The target is YjbQ, annotated as a secondary thiamine-phosphate synthase enzyme, from a Candidatus Bathyarchaeota archaeon. The sequence may cover just one domain.

Target sequence: MKIYGEYIKVESRKDEDLIDITDLVSKVVDRSGVSDGIVMIYTMHTTTGIVVNESEKGLTKDIVRFLSKLVPEDGEYMHHHFFREDGRMAVNAWAHLRSILVGMHTSLPISKGKIVIGTRQKVFLIDFDGPQTRSIYIQVIGI

The site is mostly loops. It includes acidic residues (Asp15, Glu16, Glu73, Asp74, Asp129), a stretch from Phe83 to Val91 containing Arg88 and Met89, and Pro131. Helices contribute His80 and Trp94.

The binder is a nanobody, numbered sequentially along its chain.

Starting design: EVQLVESGGGLVQAGGSLRLSCVASGIELEYHVLAWYRQPPGNERDWVATIYRRLTYYADSVKGRFTVSRDNAKNTLYLQMNSLEPEDTATYYCWDDRNRIWGQGTLVTVSS

The two are predicted to dock like this:
Amino acid sequence: MKIYGEYIKVESRKDEDLIDITDLVSKVVDRSGVSDGIVMIYTMHTTTGIVVNESEKGLTKDIVRFLSKLVPEDGEYMHHHFFREDGRMAVNAWAHLRSILVGMHTSLPISKGKIVIGTRQKVFLIDFDGPQTRSIYIQVIGI
Amino acid sequence: EVQLVESGGGLVQAGGSLRLSCVASGIELEYHVLAWYRQPPGNERDWVATIYRRLTYYADSVKGRFTVSRDNAKNTLYLQMNSLEPEDTATYYCWDDRNRIWGQGTLVTVSS
Repeated sequence: MKIYGEYIKVESRKDEDLIDITDLVSKVVDRSGVSDGIVMIYTMHTTTGIVVNESEKGLTKDIVRFLSKLVPEDGEYMHHHFFREDGRMAVNAWAHLRSILVGMHTSLPISKGKIVIGTRQKVFLIDFDGPQTRSIYIQVIGI
Repeated sequence: EVQLVESGGGLVQAGGSLRLSCVASGIELEYHVLAWYRQPPGNERDWVATIYRRLTYYADSVKGRFTVSRDNAKNTLYLQMNSLEPEDTATYYCWDDRNRIWGQGTLVTVSS
């Protein structure tokens, strides 16, 4: 039984961004030497999420628009009335809430040394509060 | 080199108006949380206003009188101050929350 873990930095380039990280995940699985098992992809940031969906330009816009309608930037949020312990201003509650809706992680099976993923499935990091450098943790376990 | 430079301070009579500017160099402000603070003589630095994207927030003491805005093309943060009162007398500072940097400050004096 092998356990392999790796932090990966991902650059988000705009305020809301879906970044295809499928190749990054595959490379971590390759480096792990695991032939059969599970990979877990976990974002280290509470204003981001992990999504598996189709990589189509219109759909990626629809995903962002959908979440923006559910949790609008101009809503009333208690978070915006407080400063964090580190002195940073709390002005991004909608990004945190969108992260909750999407989720912070996903897992994929590994078979014959490869992630098991459908033809139209890509793994995205979605950033609700960019542009920023983001960290994800990818953990592989198996044989 | 990252810098914030305030300007537009001066002496103004009560009831008057001033517009402060904060020009950034070495960074682009477009996606930053930006704020104005002020430090009255002999007192601590107080929060005045914050802008992020299209959202603005104000301290109760300035609501309805002050307006914060940003011009991304000029990389400049503004504070429009109307109906000024003597208690608005302070050194005003701009703040970039992402980089945690202050400008040098610009003095506003409101006389009775």

All structures and binding outcomes here come from computational prediction, not measurement. Each variant is made from, and compared with, the best design so far.

## Variant 1

Q: What does L55N+D97N+R100G do?

A: The modelled interaction gets stronger. In CDR2, Leu55 rests against the target's Glu73 and Asp74, whereas Asn55 hydrogen-bonds to the Glu73 backbone and still touches Asp74. In CDR3, Asn97 keeps Asp97's contacts with the target's Arg88 but loses those with Met89. Gly100 gives up a hydrogen bond to the target's Asp86 backbone, but removes a positive charge beside Arg88. Reduced repulsion and better polar pairing may help, though no change is isolated. All three carry forward.

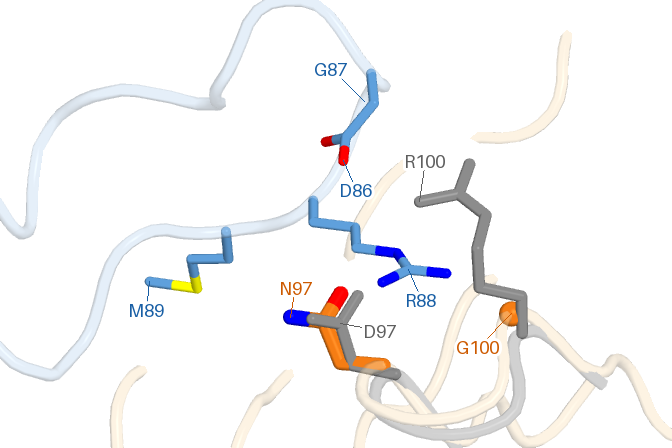
D97N+R100G near the target's Asp86, Gly87, Arg88 and Met89, with old side chains gray, new ones orange and target residues blue. Each close-up shows one of several predicted models, with close polar atoms joined by dashes; some don't hold up in repeat predictions, and the text doesn't count them.

## Variant 2

Q: How does Y52G fare?

A: It brings a predicted loss. Tyr52 in CDR2 lies against the target's Val91 and Trp94 and hydrogen-bonds to Asp129. Glycine can supply neither the ring nor the hydroxyl, which may be why no reliable pose emerges. Tyr52 stays.

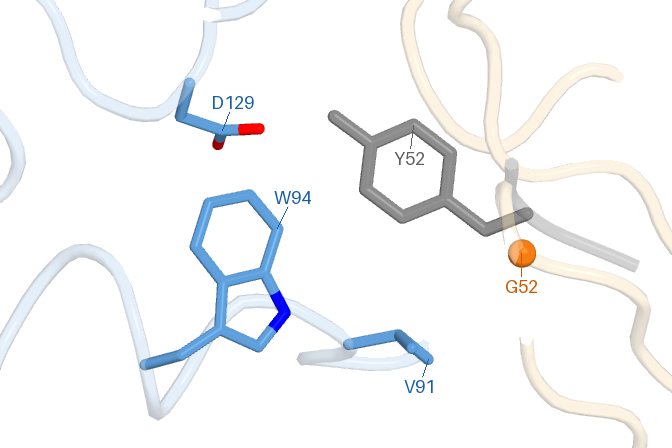
Y52G beside the target's Val91, Trp94 and Asp129.

## Variant 3

Q: What happens with E30K?

A: The predicted effect is positive, and Lys30 is kept. Neither residue at this CDR1 position holds a lasting contact with the target, so contacts do not explain the result. Longer-range attraction to the site's acidic residues is one possibility.

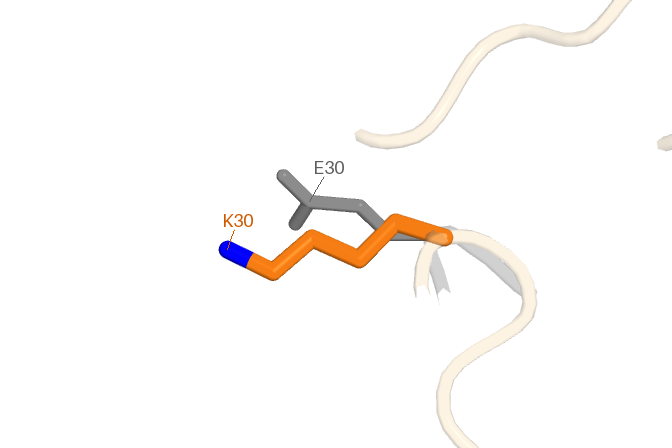
E30K, with no target residue near enough to draw.

## Variant 4

Q: And R54H?

A: The modelled interaction is essentially unchanged. Arg54 in CDR2 only grazes the target's Glu73, and histidine makes no consistent contact, so there seems little to lose. The best design so far retains Arg54.

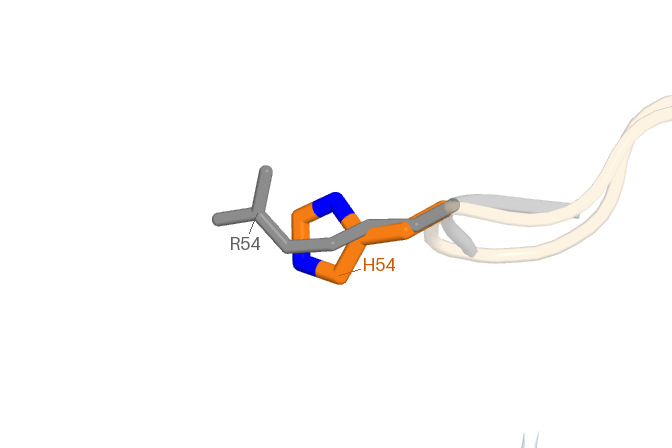
R54H, with no target residue within drawing range.

## Variant 5

Q: What comes of Y52D?

A: A large predicted loss follows, and no dependable pose is found. Aspartate probably cannot replace the ring against the target's Val91 and Trp94, and would bring negative charge toward Asp129, the tyrosine's hydrogen-bond partner. The change is dropped.

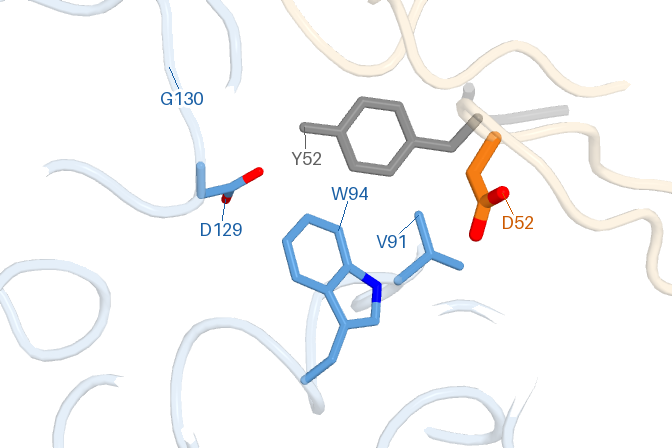
Y52D with the target's Val91, Trp94, Asp129 and Gly130.

## Variant 6

Q: What is the effect of R53N?

A: The modelled interaction gets weaker. Arg53 in CDR2 forms salt bridges with the target's Glu16 and Glu73, hydrogen-bonds to the Asp15 and Phe128 backbones, and leans on Trp94. Asparagine, shorter and neutral, presumably cannot span this network, and its pose is uncertain. Arg53 remains.

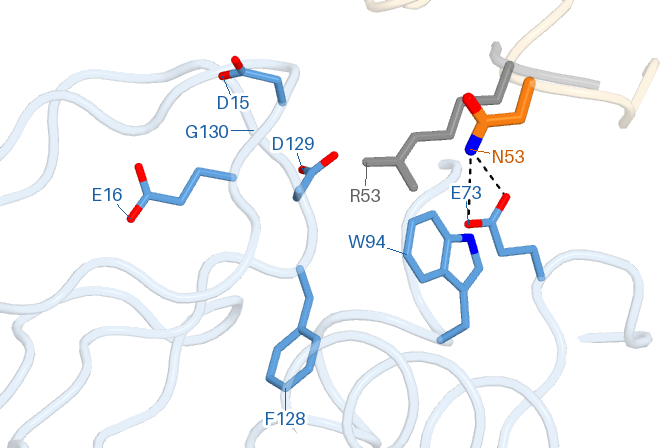
R53N among the target's Asp15, Glu16, Glu73, Trp94 and Phe128.

## Variant 7

Q: How does V33P turn out?

A: It gives a large predicted gain. Both valine and proline at this CDR1 position touch the target's Val91, so the contact differences lie elsewhere. The binder's Trp95 now meets the target's Asp86 and Gly87, and Asn97 reaches Met89, while the binder's Tyr57 leaves Val91. Proline restricts the backbone and may help seat the neighbouring CDR3. Pro33 joins the best design so far.

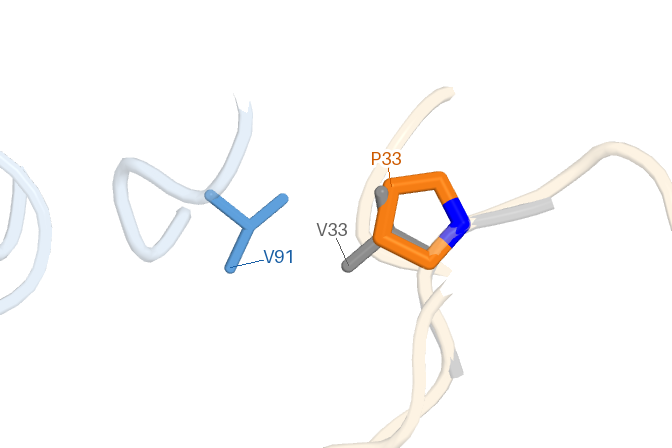
V33P next to the target's Val91.

## Variant 8

Q: What about R54Y+Y57H+N99Y?

A: The predicted effect is strongly negative. Tyr54 still just brushes the target's Glu73, and Tyr99 in CDR3 preserves a backbone hydrogen bond to Arg88. His57 in CDR2, however, loses the tyrosine's hydrogen bond to the target's His80 and its packing against His80 and Met89. The binder's Tyr37 and Trp95 also lose contacts around the target's Gly87. Y57H is a plausible cause, but is not tested alone. None is kept.

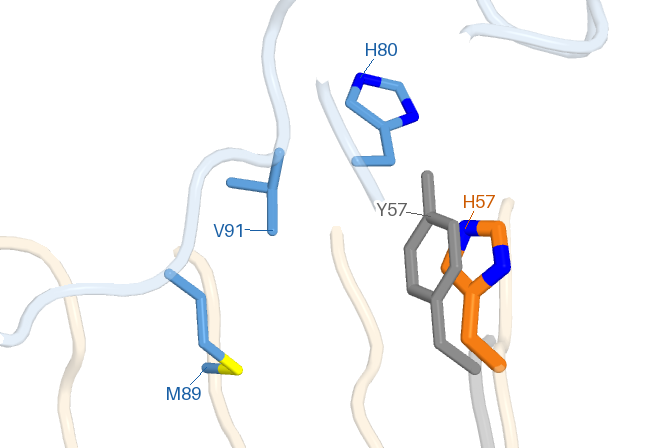
Y57H near the target's His80, Met89 and Val91.

## Variant 9

Q: Where does Y31V+R54N+N55S lead?

A: To a predicted loss. Val31 in CDR1 touches the target's Pro131, as tyrosine does, and position 54 remains marginal. Ser55 loses asparagine's hydrogen bond to the target's Glu73 backbone and its contact with Asp74. Serine may be too short, though the other changes could contribute. The variant is set aside.

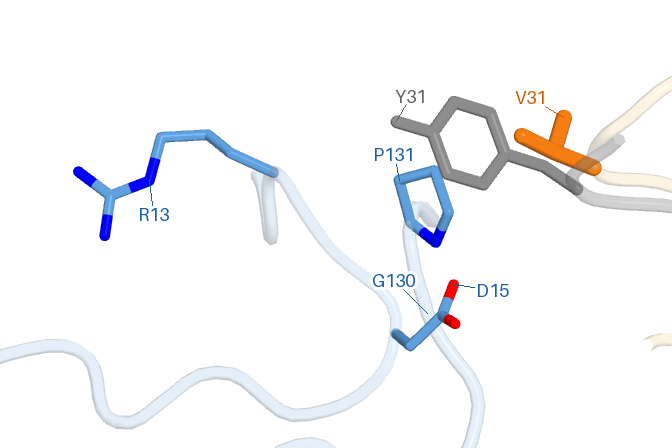
Y31V with the target's Arg13, Asp15, Gly130 and Pro131.

## Variant 10

Q: What does Y31F+Y52E+N97K produce?

A: The modelled interaction gets much weaker, with no trustworthy pose. Phe31 retains a ring, but Glu52 replaces the one against the target's Val91 and Trp94, and Lys97 would put positive charge near Arg88. Earlier results at position 52 make Y52E a likely contributor, without isolating it. All three are discarded.

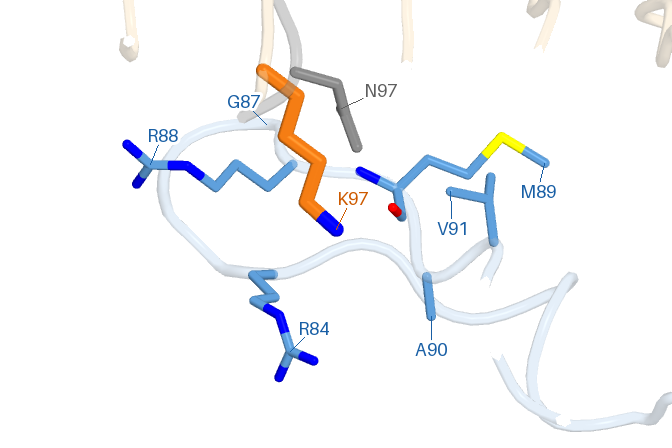
N97K, laid onto the earlier design's pose, near the target's Arg84, Arg88 and Met89.

## Variant 11

Q: How does R53S compare?

A: The predicted loss is large. In the best design so far, Arg53 forms salt bridges with the target's Glu16, Glu73 and now Asp129. Serine offers only a hydrogen bond to Glu73, and the binder's Trp95 and Asn97 lose contacts too. New contacts elsewhere, including the binder's Tyr31 with the target's Lys14, apparently cannot compensate. Arg53 is retained.

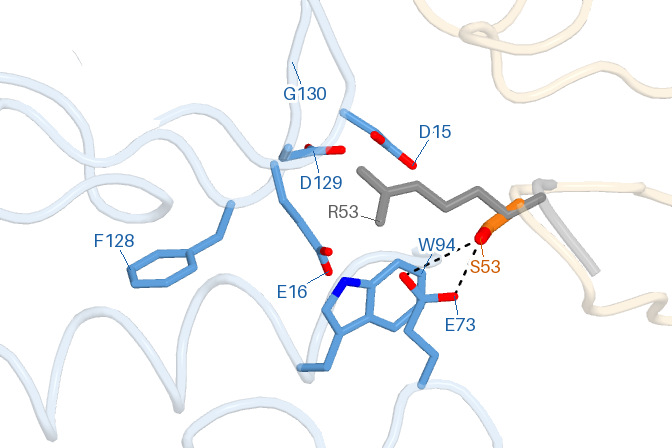
R53S beside the target's Glu16, Glu73, Trp94 and Asp129.

## Variant 12

Q: And R53D?

A: Its predicted effect is strongly negative, and the binder has no convincing placement. A short acidic side chain would face the target's carboxylates that arginine pairs with, probably turning attraction into repulsion. It is not adopted.

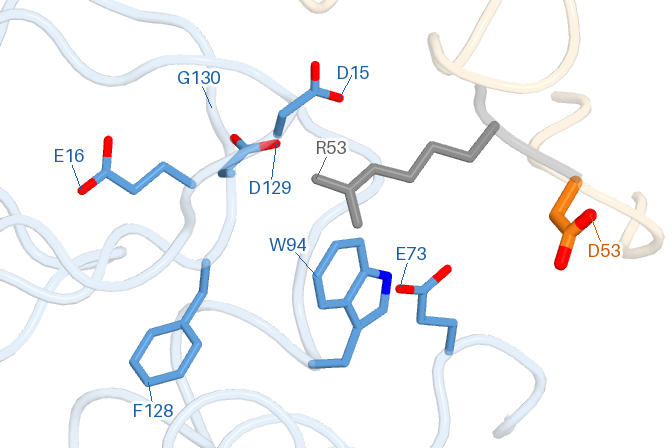
R53D among the target's Asp15, Glu16, Glu73 and Asp129.

## Variant 13

Q: What follows from Y57F+N97D+G100R?

A: The modelled interaction weakens. Phe57 touches the target's His80 and Val91 but lacks the hydroxyl that bonds to His80. Asp97 makes the same contacts as asparagine. Arg100 regains its hydrogen bond to the target's Asp86 backbone, but again sits near the like-charged Arg88. The missing hydroxyl, the repulsion or both could be responsible. The best design so far stands.

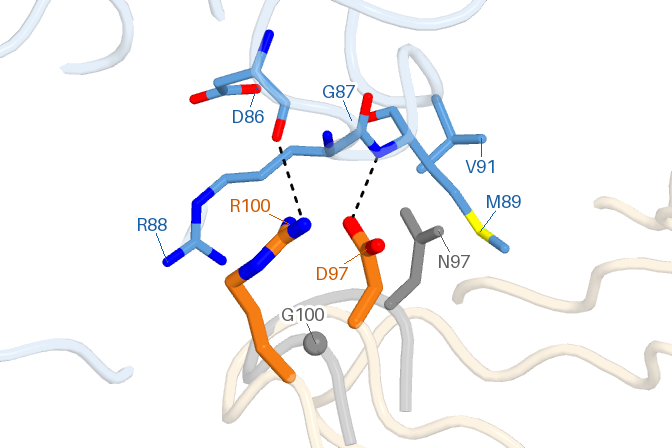
N97D+G100R near the target's Asp86, Gly87, Arg88 and Met89.

## Variant 14

Q: What happens with T50R+R53P+R98S?

A: There is a large predicted loss, and no pose can be assigned with confidence. Arg50 puts a long, charged side chain where threonine in CDR2 meets the target's nonpolar Met89. Pro53 cannot reproduce arginine's network, and Ser98 in CDR3 removes another salt-bridge partner for the target's Asp129. Any of these could matter, and none carries forward.

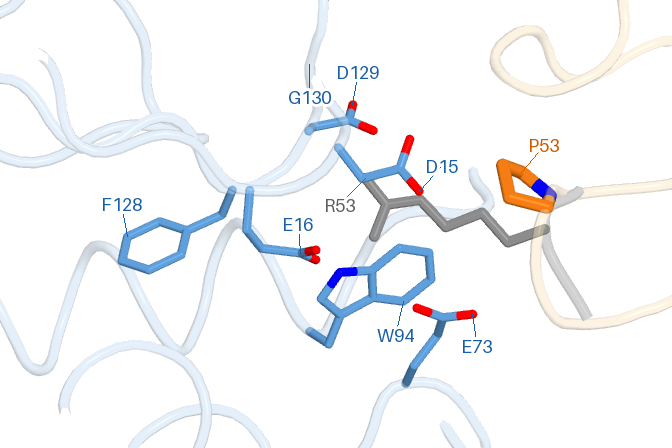
R53P, overlaid on the earlier design's pose, with the target's Glu16, Glu73, Trp94 and Asp129.

## Variant 15

Q: What does R53E do?

A: It makes the modelled interaction much weaker. Glutamate finds a salt bridge with the target's Lys14, but sits close to the like-charged Glu73 and loses arginine's network. That new pairing seems a poor exchange, and Arg53 stays.

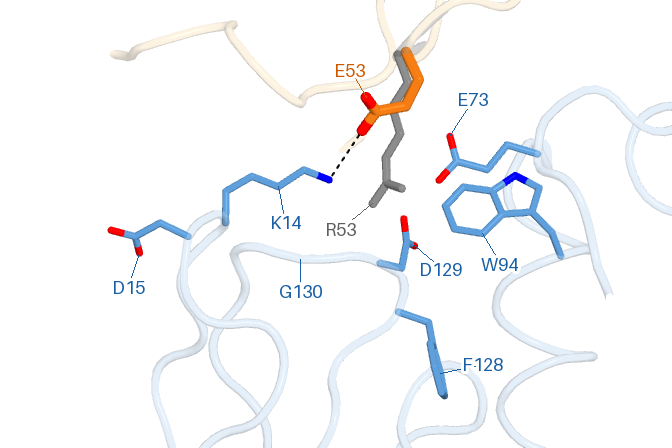
R53E near the target's Lys14, Glu73 and Asp129.

## Variant 16

Q: How does R53Q fare?

A: The predicted effect is sharply negative. Glutamine still lies against the target's Glu73 and Trp94, but makes none of arginine's salt bridges or hydrogen bonds. This suggests that packing alone is insufficient here. The change is dropped.

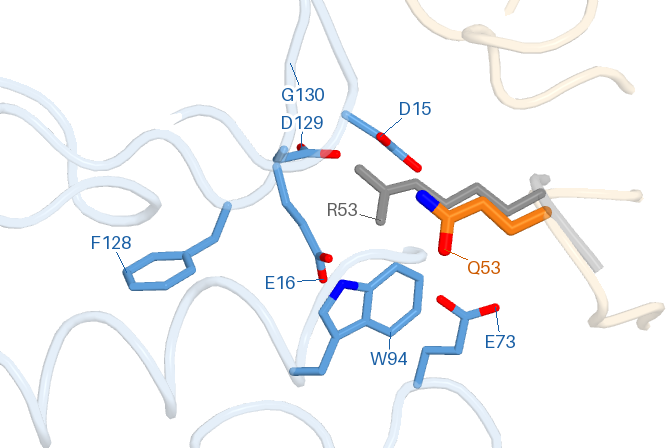
R53Q with the target's Glu16, Glu73, Trp94 and Asp129.

## Variant 17

Q: What comes of Y31E+R54K+N97D?

A: The result is a large predicted loss. Glu31 leaves the target's Pro131 and only skims Asp15, while Lys54 stays peripheral. Asp97 gains a salt bridge with the target's Arg88 but loses the backbone hydrogen bond to it and the Met89 contacts. The binder's Trp95 and Asn99 also lose contacts along that loop. Poorer CDR3 seating or added negative charge may contribute. None of the changes is kept.

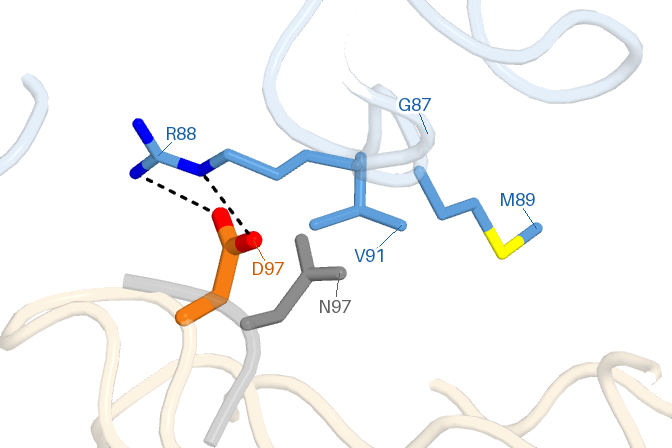
N97D beside the target's Gly87, Arg88, Met89 and Val91.

## The best design overall

Variant 7 is best, carrying E30K+V33P+L55N+D97N+R100G. It shows a large predicted gain over the start, with moderate confidence in the modelled interface.

Final design: EVQLVESGGGLVQAGGSLRLSCVASGIELKYHPLAWYRQPPGNERDWVATIYRRNTYYADSVKGRFTVSRDNAKNTLYLQMNSLEPEDTATYYCWDNRNGIWGQGTLVTVSS

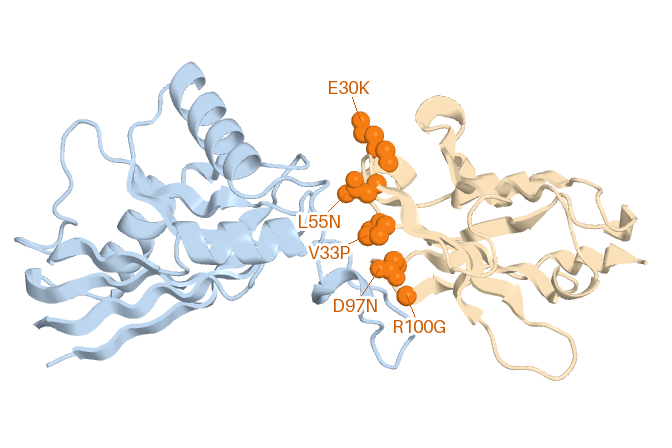
The final complex, with the target pale blue, the binder pale orange and side chains that differ from the start as orange spheres.

## What this target wants

The predictions favor Arg53, long and positive, reaching the target's Glu16, Glu73 and Asp129. Beside it they favor Tyr52, with its ring against the target's Val91 and Trp94 and its hydroxyl on Asp129. Every replacement tried at either position gives a predicted loss. Pro33 and Lys30 each bring a predicted gain alone, for less certain reasons.

Support is weaker, coming only from combined changes, for Tyr57 bonding to the target's His80, Asn55 bonding to the Glu73 backbone, and neutral Asn97 and Gly100 near Arg88. Position 54 tolerates histidine.

The predictions argue against acidic or shorter side chains at binder positions 52 and 53. More tentatively, they discourage positive charge beside the target's Arg88 and changes that pull the binder's Trp95 away from the target's Asp86 and Gly87.